Nanobody substitutions against an Aphanomyces astaci protein

The target is the Peptidase M14 domain-containing protein from Aphanomyces astaci.

Target sequence: MKFSLLSAIALFAAATTAQTNNTVADIDDHARMLKEEADEVDNTELNLECHKQNDNYIPSVKAGQYSTSAFHNCFRTSDQIYEFIDTLVIQNPKLLSKFAISKSYKNATIYGYKLSKGHSQSLYFQALLHAREWISGSSIVFSLASILDDIANNNPTAADEYDLYFVPIVNIDGYALTWNGTRFQRKSANEVDLNRNWPTPFKNPNPPPKYYETYPGPSAFSEPETVGINEWLVSKRGEIQGFLDIHSKAGLLLYP

Starting nanobody, numbered sequentially along its chain: AVQLQASGGGFVQPGGSLRLSCAASGFTVSTAPMGWFRQAPGKEREFVSAITVIGGSTYYADSVKGRFTISRDNSKNTVYLQMNSLRAEDTATYYCAALPDDVSSPDEGLYWGQGTQVTVSS

Backbone model:
């Protein structure tokens, strides 16, 4: 599809139309995201109270009971999420492993976890590309815990056919900000919408300004978070058969 | 290079106690989750205990809960397993392991130390 003048003119007209349509879409998306923020309730204090009532989950973390842990009763900080999954790794070293997939703008490590029964093909799952979407992080952690429980109970799982990769916190800097005064932070700490930092948005020569919730960064892969994940995904290109990016408003299934 | 040296094993009568030590080099024990595992002859290696980084939370297999205590001494870069009320079924080679934060490949898994033998027999 296309553009300004027919080959060149249709590219120019389509690019001009695409610029106009993308600019309008960016304005509409930005306005919607501000409306969503304005309508949301800051649940940070309520959830910190939840922690006081539910932080004694350590004794209950054991095989067959990962998905029923009180860990899941509250939204959790990045440190709590990594601590919980690291405990699962240590308790299941033949099934679950940890790796560094990328680095953040503030130079924090973004961790991934591999659940493997020895398959040659894999599915990839990530969450918290948008920091304020806390349920997406909780959903991916609960899914990992549930799959380990299903394995322990000999129930069918996706791990019976695929190795599974989980990246629970892509926007780790932004996620930290949501716990520390900016509950509705969506973009990275560099004020980039990481969901738009991939090559597709950079077909539009008129990106929105930096203060927009849809700001895609100065170029495709300008952000370390997306660079590292992209480089890792490319290294696994023949193995990855499915890609799922978990959001609170829509789930997306993407294939390499 | 990450190295883990487990020591402190030996022979002990039922009801006795031992303290295992896992001295680390190549990383700081306060920066990585650490664990103890054991393997009896002819059996699979099994989880015994773990200690986390944040908060120093501790985890135990049901078979050792209440009898074993994991702890960390950052000044000696060492993790301990205090084993009390030992039983014959605790007889195994005990291994310490670390989950380093710098693992670049999902296929590397835990870093393991050499084992130390614990034998509980009358």
């Amino acid at each position: 599809m296309k553009f300004s003048l027919l080959s060149a003119i249709a590219l120019f007209a389509a690019a001009t139309t695409a610029q106009t349509n993308n600019t309008v879409a960016d304005i509409d998306d930005h306005a919607r995201m501000l409306k969503e923020e304005a309508d949301e309730v800051d649940n940070t204090e309520l959830n910190l109270e939840c922690h006081k009532q539910n932080d004694n989950y350590i004794p209950s973390v054991k095989a067959g009971q990962y998905s029923t842990s009180a860990f899941h009763n509250c939204f959790r900080t990045s440190d709590q999420i990594y601590e919980f999954i690291d405990t699962l790794v240590i308790q299941n070293p033949k099934l679950l492993s940890k790796f560094a997939i990328s680095k953040s703008y503030k130079n924090a490590t973004i961790y991934g976890y591999k659940l493997s029964k020895g398959h040659s093909q894999s599915l990839y799952f990530q969450a918290l590309l948008h920091a304020r979407e806390w349920i997406s992080g909780s959903s991916i952690v609960f899914s990992l815990a549930s799959i380990l429980d299903d394995i322990a109970n000999n129930n069918p799982t996706a791990a019976d056919e695929y190795d599974l990769y989980f990246v629970p916190i892509v926007n780790i800097d932004g996620y930290a900000l949501t716990w520390n005064g900016t509950r509705f932070q969506r973009k990275s700490a560099n004020e980039v919408d990481l969901n738009r930092n991939w090559p597709t948005p950079f077909k539009n020569p008129n990106p929105p300004p930096k203060y927009y919730e849809t700001y895609p960064g100065p170029s495709a892969f300008s952000e370390p978070e997306t660079v590292g994940i992209n480089e890792w995904l490319v290294s696994k290109r023949g193995e990855i058969q499915g890609f799922l990016d978990i959001h609170s408003k829509a789930g997306l299934l993407l294939y390499p | 290079a990450v190295q883990l040296q487990a020591s402190g094993g030996g022979f002990v009568q039922p009801g006795g106690s031992l303290r295992l030590s896992c001295a680390a080099s190549g990383f700081t024990v306060s920066t990585a989750p650490m664990g103890w595992f054991r393997q009896a002859p002819g059996k699979e290696r099994e989880f015994v205990s773990a200690i986390t980084v944040i908060g120093g939370s501790t985890y135990y297999a049901d078979s050792v809960k209440g009898r074993f205590t994991i702890s960390r001494d950052n000044s000696k870069n060492t993790v301990y397993l205090q084993m009390n009320s030992l039983r014959a079924e605790d007889t195994a080679t005990y291994y310490c392991a670390a989950l380093p934060d710098d693992v670049s490949s999902p296929d590397e898994g835990l870093y393991w130390g050499q084992g130390t033998q614990v034998t509980v027999s009358s």

All structures and outcomes here are predicted rather than measured, and real binding may differ.

How should the variant with Pro100Gly and Ser105Asp rank in predicted binding against the reference, initially the starting design?

Result: Far below it. In the binder's CDR3 loop, Pro100 has no stable contact and Ser105 only grazes target Lys98 and Phe99, yet the variant cannot be placed reliably. Glycine may loosen the loop, but the contacts do not explain the loss.

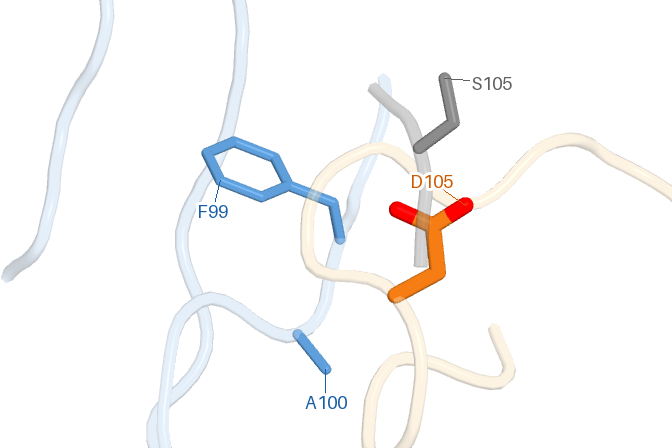
Ser105Asp overlaid on the reference pose, with the old side chain gray, the new one orange, and target Phe99 and Ala100 blue. In every panel, a dashed line is a polar contact in that particular model; the description keeps to bonds found in a majority of the models.

Would Pro33Leu with Asp101Trp strengthen the modelled grip?

Result: No, it greatly weakens the predicted grip. Binder Pro33 in CDR1 rests on target Asp86 and Ile90, while Asp101 in CDR3 makes a backbone hydrogen bond to target Tyr111. The variant has no convincing binding mode, perhaps because the larger side chains do not fit.

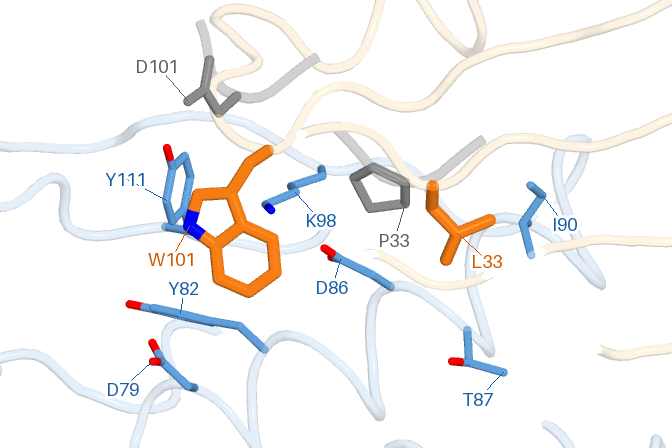
Pro33Leu and Asp101Trp with target Asp86, Ile90, Lys98 and Tyr111.

Good or bad for predicted binding: Tyr59Lys with Pro106Ile?

Result: Very bad. Binder Tyr59 in CDR2 lies against target Ile58 and Val61 and hydrogen-bonds to Thr87. Binder Pro106 meets target Phe99, Lys114 and Tyr165. Placement becomes uncertain, possibly through lost aromatic packing or lost loop rigidity.

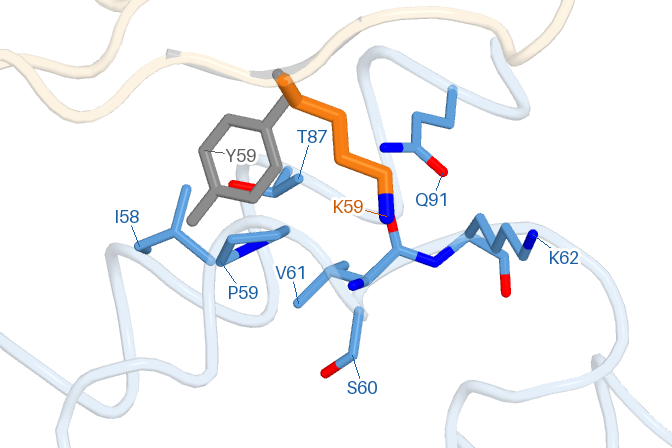
Tyr59Lys overlaid on the reference pose, with target Ile58, Val61 and Thr87.

Does Val103Ser with Asp107Glu make the binder less effective in the prediction?

Result: Yes, much less effective. In CDR3, Val103 pairs its backbone with target Ala100, and Asp107 forms a salt bridge with target Lys114. Although serine keeps the backbone groups and glutamate keeps the charge, no reliable complex emerges, so side-chain shape may matter.

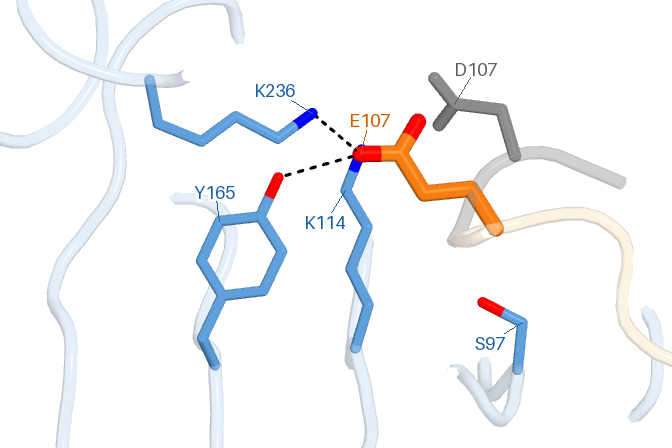
Asp107Glu with target Ser97, Lys114, Tyr165 and Lys236.

Is Ile54Leu with Ser104Asp expected to give a stronger binder, a weaker binder, or no change?

Result: A much weaker predicted binder. In the reference, Ile54 in CDR2 touches target Asp79, and Ser104 in CDR3 skims target Phe99 and Ala100. The variant shifts, bringing Leu54 to target Leu177 and Glu191 and pairing Asp104 with target Arg196. New contacts elsewhere need not mean a better interface.

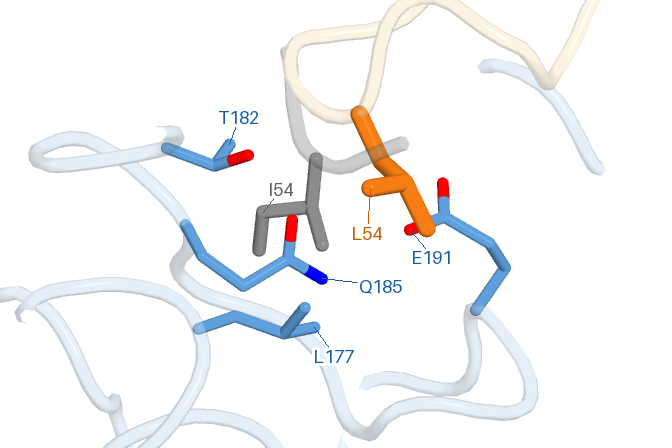
Ile54Leu with target Leu177 and Glu191, the earlier binder overlaid on the variant's pose.

Does Ile54Leu with Pro100Arg favour or disfavour computed binding?

Result: Favours it, and this variant becomes the reference. Binder Leu54 keeps target Asp79 and adds packing and a backbone hydrogen bond to Glu83, although framework Trp112 leaves target Pro93. Binder Arg100, like the proline, has no steady partner. Leucine is evidently acceptable here, which casts suspicion on Ser104Asp in the previous variant.

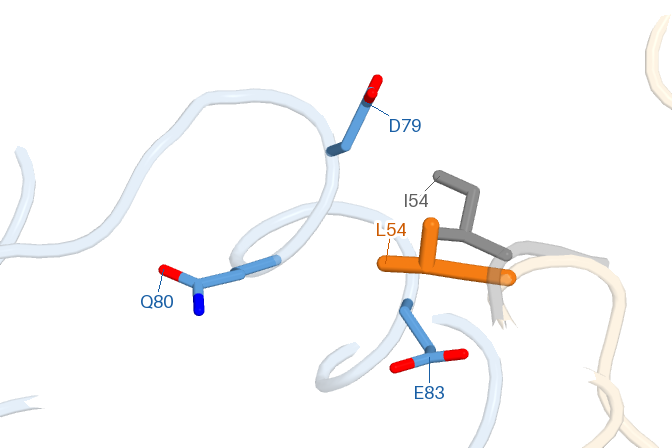
Ile54Leu with target Asp79, Gln80 and Glu83.

Where should Ser57Val with Thr58Trp rank in predicted binding?

Result: Far below the reference. In CDR2, Ser57 sits against target Ile58, which valine hardly reaches. Binder Trp58 adds bulk but only brushes target Ile58 and Pro59, little more than threonine does. Binder Leu99 also loses target Ile90, suggesting a poorer overall fit.

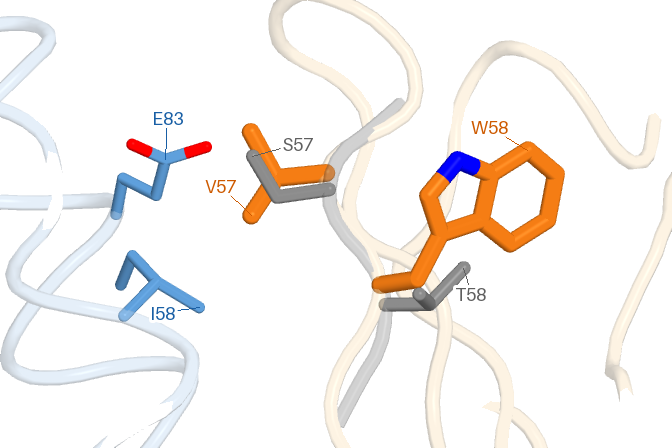
Ser57Val and Thr58Trp with target Ile58 and Glu83.

Would Gly55Arg with Ser104Glu tighten the predicted hold on the target?

Result: Yes, modelled binding strengthens, and both substitutions join the reference. Gly55 in CDR2 has no lasting contact, whereas arginine forms a salt bridge with target Asp55. Binder Glu104, like serine, only skims target Phe99 and Ala100. The new charge pair is the likelier cause, though it is not tested alone.

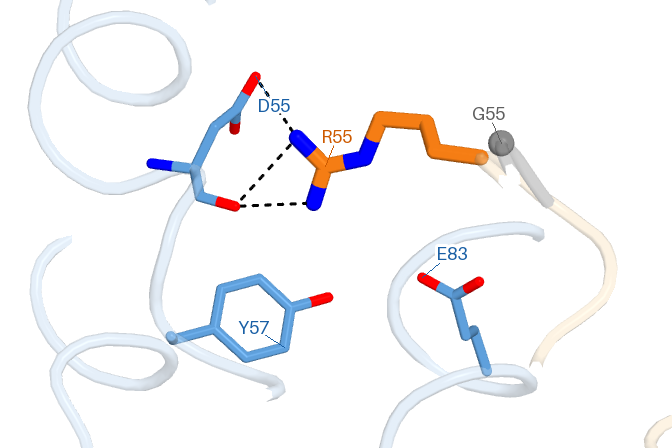
Gly55Arg with target Asp55, Tyr57 and Glu83.

Good or bad for modelled binding: Leu99Tyr with Arg100Gly?

Result: Very bad. Binder Leu99 in CDR3 nestles among target Asp86, Val89, Ile90 and Lys98, the last also grazed by binder Arg100. The variant finds no dependable position. Tyrosine may crowd this patch, or glycine may make the loop too flexible.

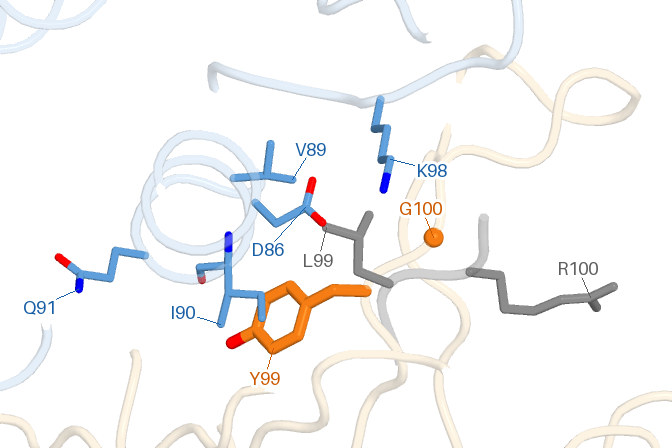
Leu99Tyr and Arg100Gly overlaid on the reference pose, with target Asp86, Val89, Ile90 and Lys98.

Is Ser105Trp with Glu108Ser expected to make the binder less effective?

Result: No; about equally effective, so the reference stays. In CDR3, Trp105 gives up serine's faint contact with target Lys98 and Phe99, while Ser108, unlike glutamate, brushes target Ser97 and Lys98. Some nearby backbone hydrogen bonds disappear, perhaps offset by a side-chain bond from binder Asp101 to target Tyr111.

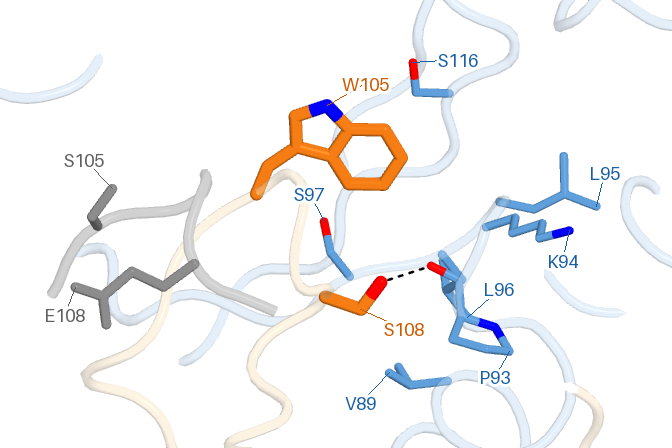
Ser105Trp and Glu108Ser with target Pro93, Leu96 and Ser97, the earlier binder overlaid on the variant's pose.

Which bin fits the prediction for Thr52His with Leu110Tyr: stronger binder, weaker binder, or no change?

Result: A much weaker predicted binder. In CDR2, His52 trades threonine's hydrogen bond to target Glu83 for one to Thr87. In CDR3, Tyr110 keeps target Pro93 but loses leucine's contact with Ile90. Framework Phe37 and Phe47 lose target Pro93 and Gln91 respectively, suggesting that the larger residues unseat this face.

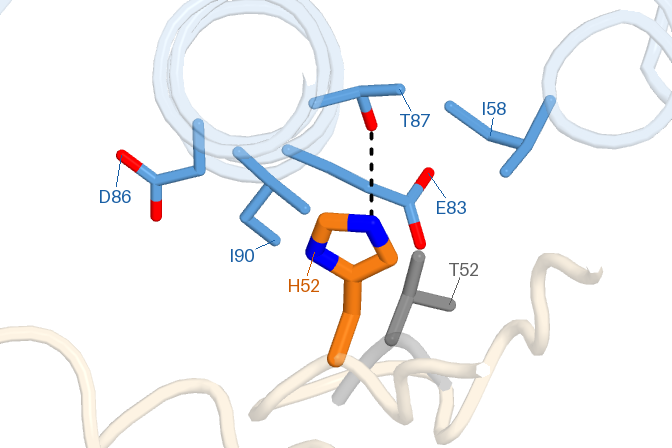
Thr52His with target Glu83, Asp86 and Thr87.

Does Ser57Met with Leu110Phe favour or disfavour predicted binding?

Result: Favours it, and both enter the reference. Binder Met57 reaches target Pro59 as well as Ile58, and Phe110 adds target Val89 to Ile90 and Pro93. Broader nonpolar packing plausibly explains the gain. CDR3 also adjusts: Leu99 releases target Ile90 and Lys98, while Asp101 pairs its backbone with target Ala100.

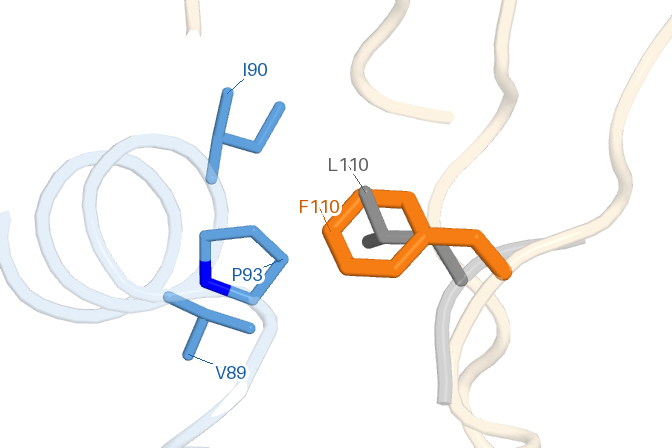
Leu110Phe with target Val89, Ile90 and Pro93.

How should Met57Ser with Glu104Asp rank in computed binding?

Result: Far below the reference. In the current reference, binder Glu104 hydrogen-bonds to target Ser97 and Trp232, rests on Phe99 and forms a salt bridge with Lys236. The shorter aspartate merely grazes Phe99, and binder Ser57 loses target Pro59. Reach may matter at both positions.

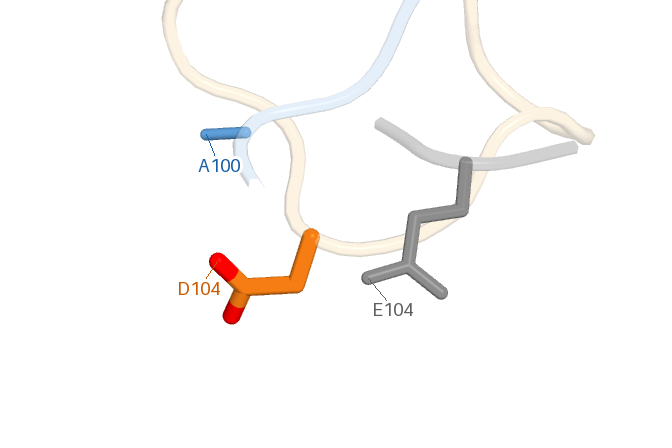
Glu104Asp with target Ala100, the earlier binder overlaid on the variant's pose.

Would Tyr59Trp with Phe110Tyr strengthen the expected grip?

Result: No, the predicted grip weakens sharply. Binder Trp59 exchanges target Val61 for Pro59, and Tyr110 hydrogen-bonds to the backbone of target Val89 and Ile90 but stops packing against Val89. Framework Phe37 and Phe47 lose contacts, as in the other Tyr110 variant. The hydroxyl may displace this face, though neither variant isolates it.

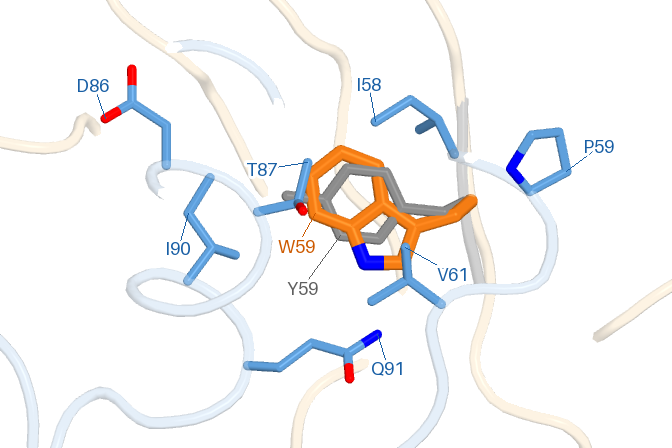
Tyr59Trp with target Ile58, Pro59, Val61 and Thr87.

Good or bad for computed binding: Leu54His with Met57Phe?

Result: Neither, and the reference stands. Binder His54 keeps leucine's contacts with target Asp79 and Glu83, and Phe57 keeps target Ile58 but not Pro59. Binder Arg55 loses a hydrogen bond to the backbone of target Asp55. Both substituted positions seem to tolerate rings.

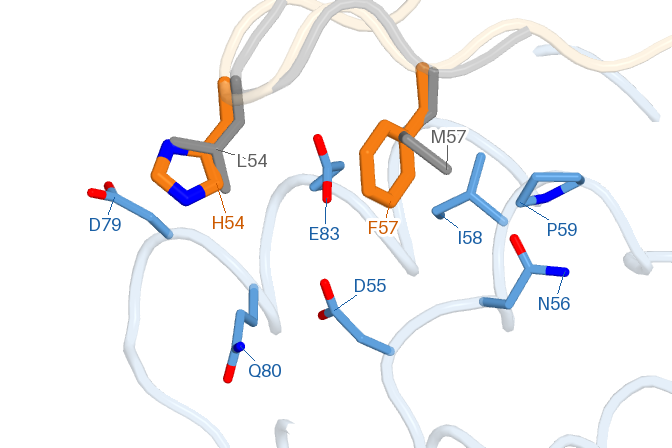
Leu54His and Met57Phe with target Ile58, Pro59, Asp79 and Glu83.

Does Arg55His with Leu99Asn render the modelled binder less effective?

Result: Yes, far less effective. Binder Arg55 forms salt bridges with target Asp55 and Glu83, and Leu99 lies against target Asp86 and Val89. No trustworthy pose remains. Histidine is shorter and mostly uncharged, and asparagine is polar, so either could remove an anchor.

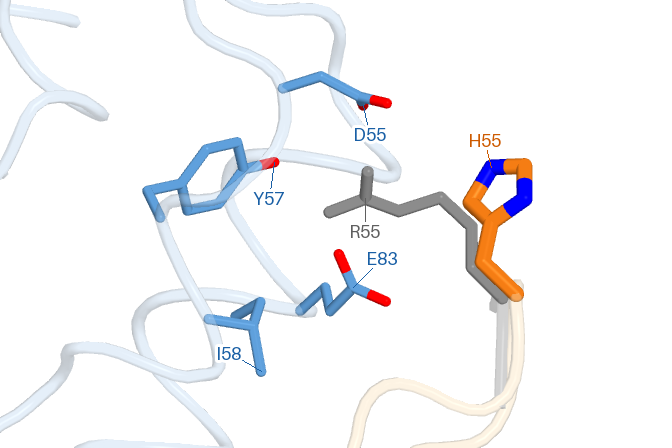
Arg55His overlaid on the reference pose, with target Asp55, Tyr57 and Glu83.

The best design carries Ile54Leu, Gly55Arg, Ser57Met, Pro100Arg, Ser104Glu and Leu110Phe, and is predicted to bind far better than the start.

Final sequence: AVQLQASGGGFVQPGGSLRLSCAASGFTVSTAPMGWFRQAPGKEREFVSAITVLRGMTYYADSVKGRFTISRDNSKNTVYLQMNSLRAEDTATYYCAALRDDVESPDEGFYWGQGTQVTVSS

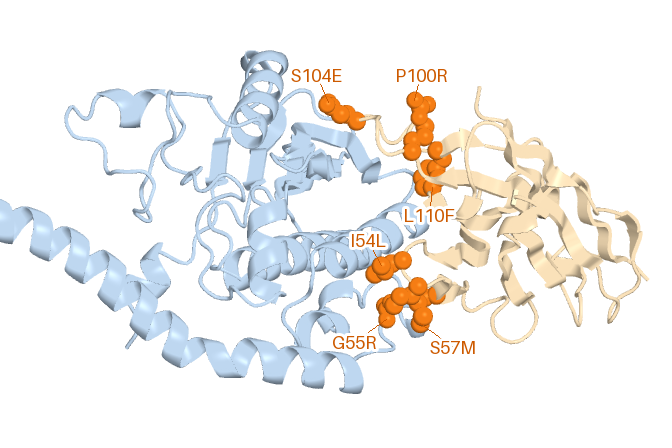
The final complex, with the target pale blue, the binder pale orange and the substituted side chains as orange spheres.

The predictions favour a binder that covers the target surface around Ile90 and Pro93 with nonpolar residues: Pro33, Phe37, Phe47, Leu99 and Phe110. In CDR2 they favour Thr52 and a long, positive Arg55 facing the target's acidic residues, with Met57 and Tyr59 against target Ile58. In CDR3 they favour backbone pairing with target Lys98 and Ala100, and a glutamate at 104 long enough to reach target Trp232 and Lys236.

Because substitutions come in pairs, individual blame is tentative. The predictions repeatedly disfavour variants with glycine at binder position 100, aspartate at 104 or tyrosine at 110, and those that replace Tyr59 or Leu99.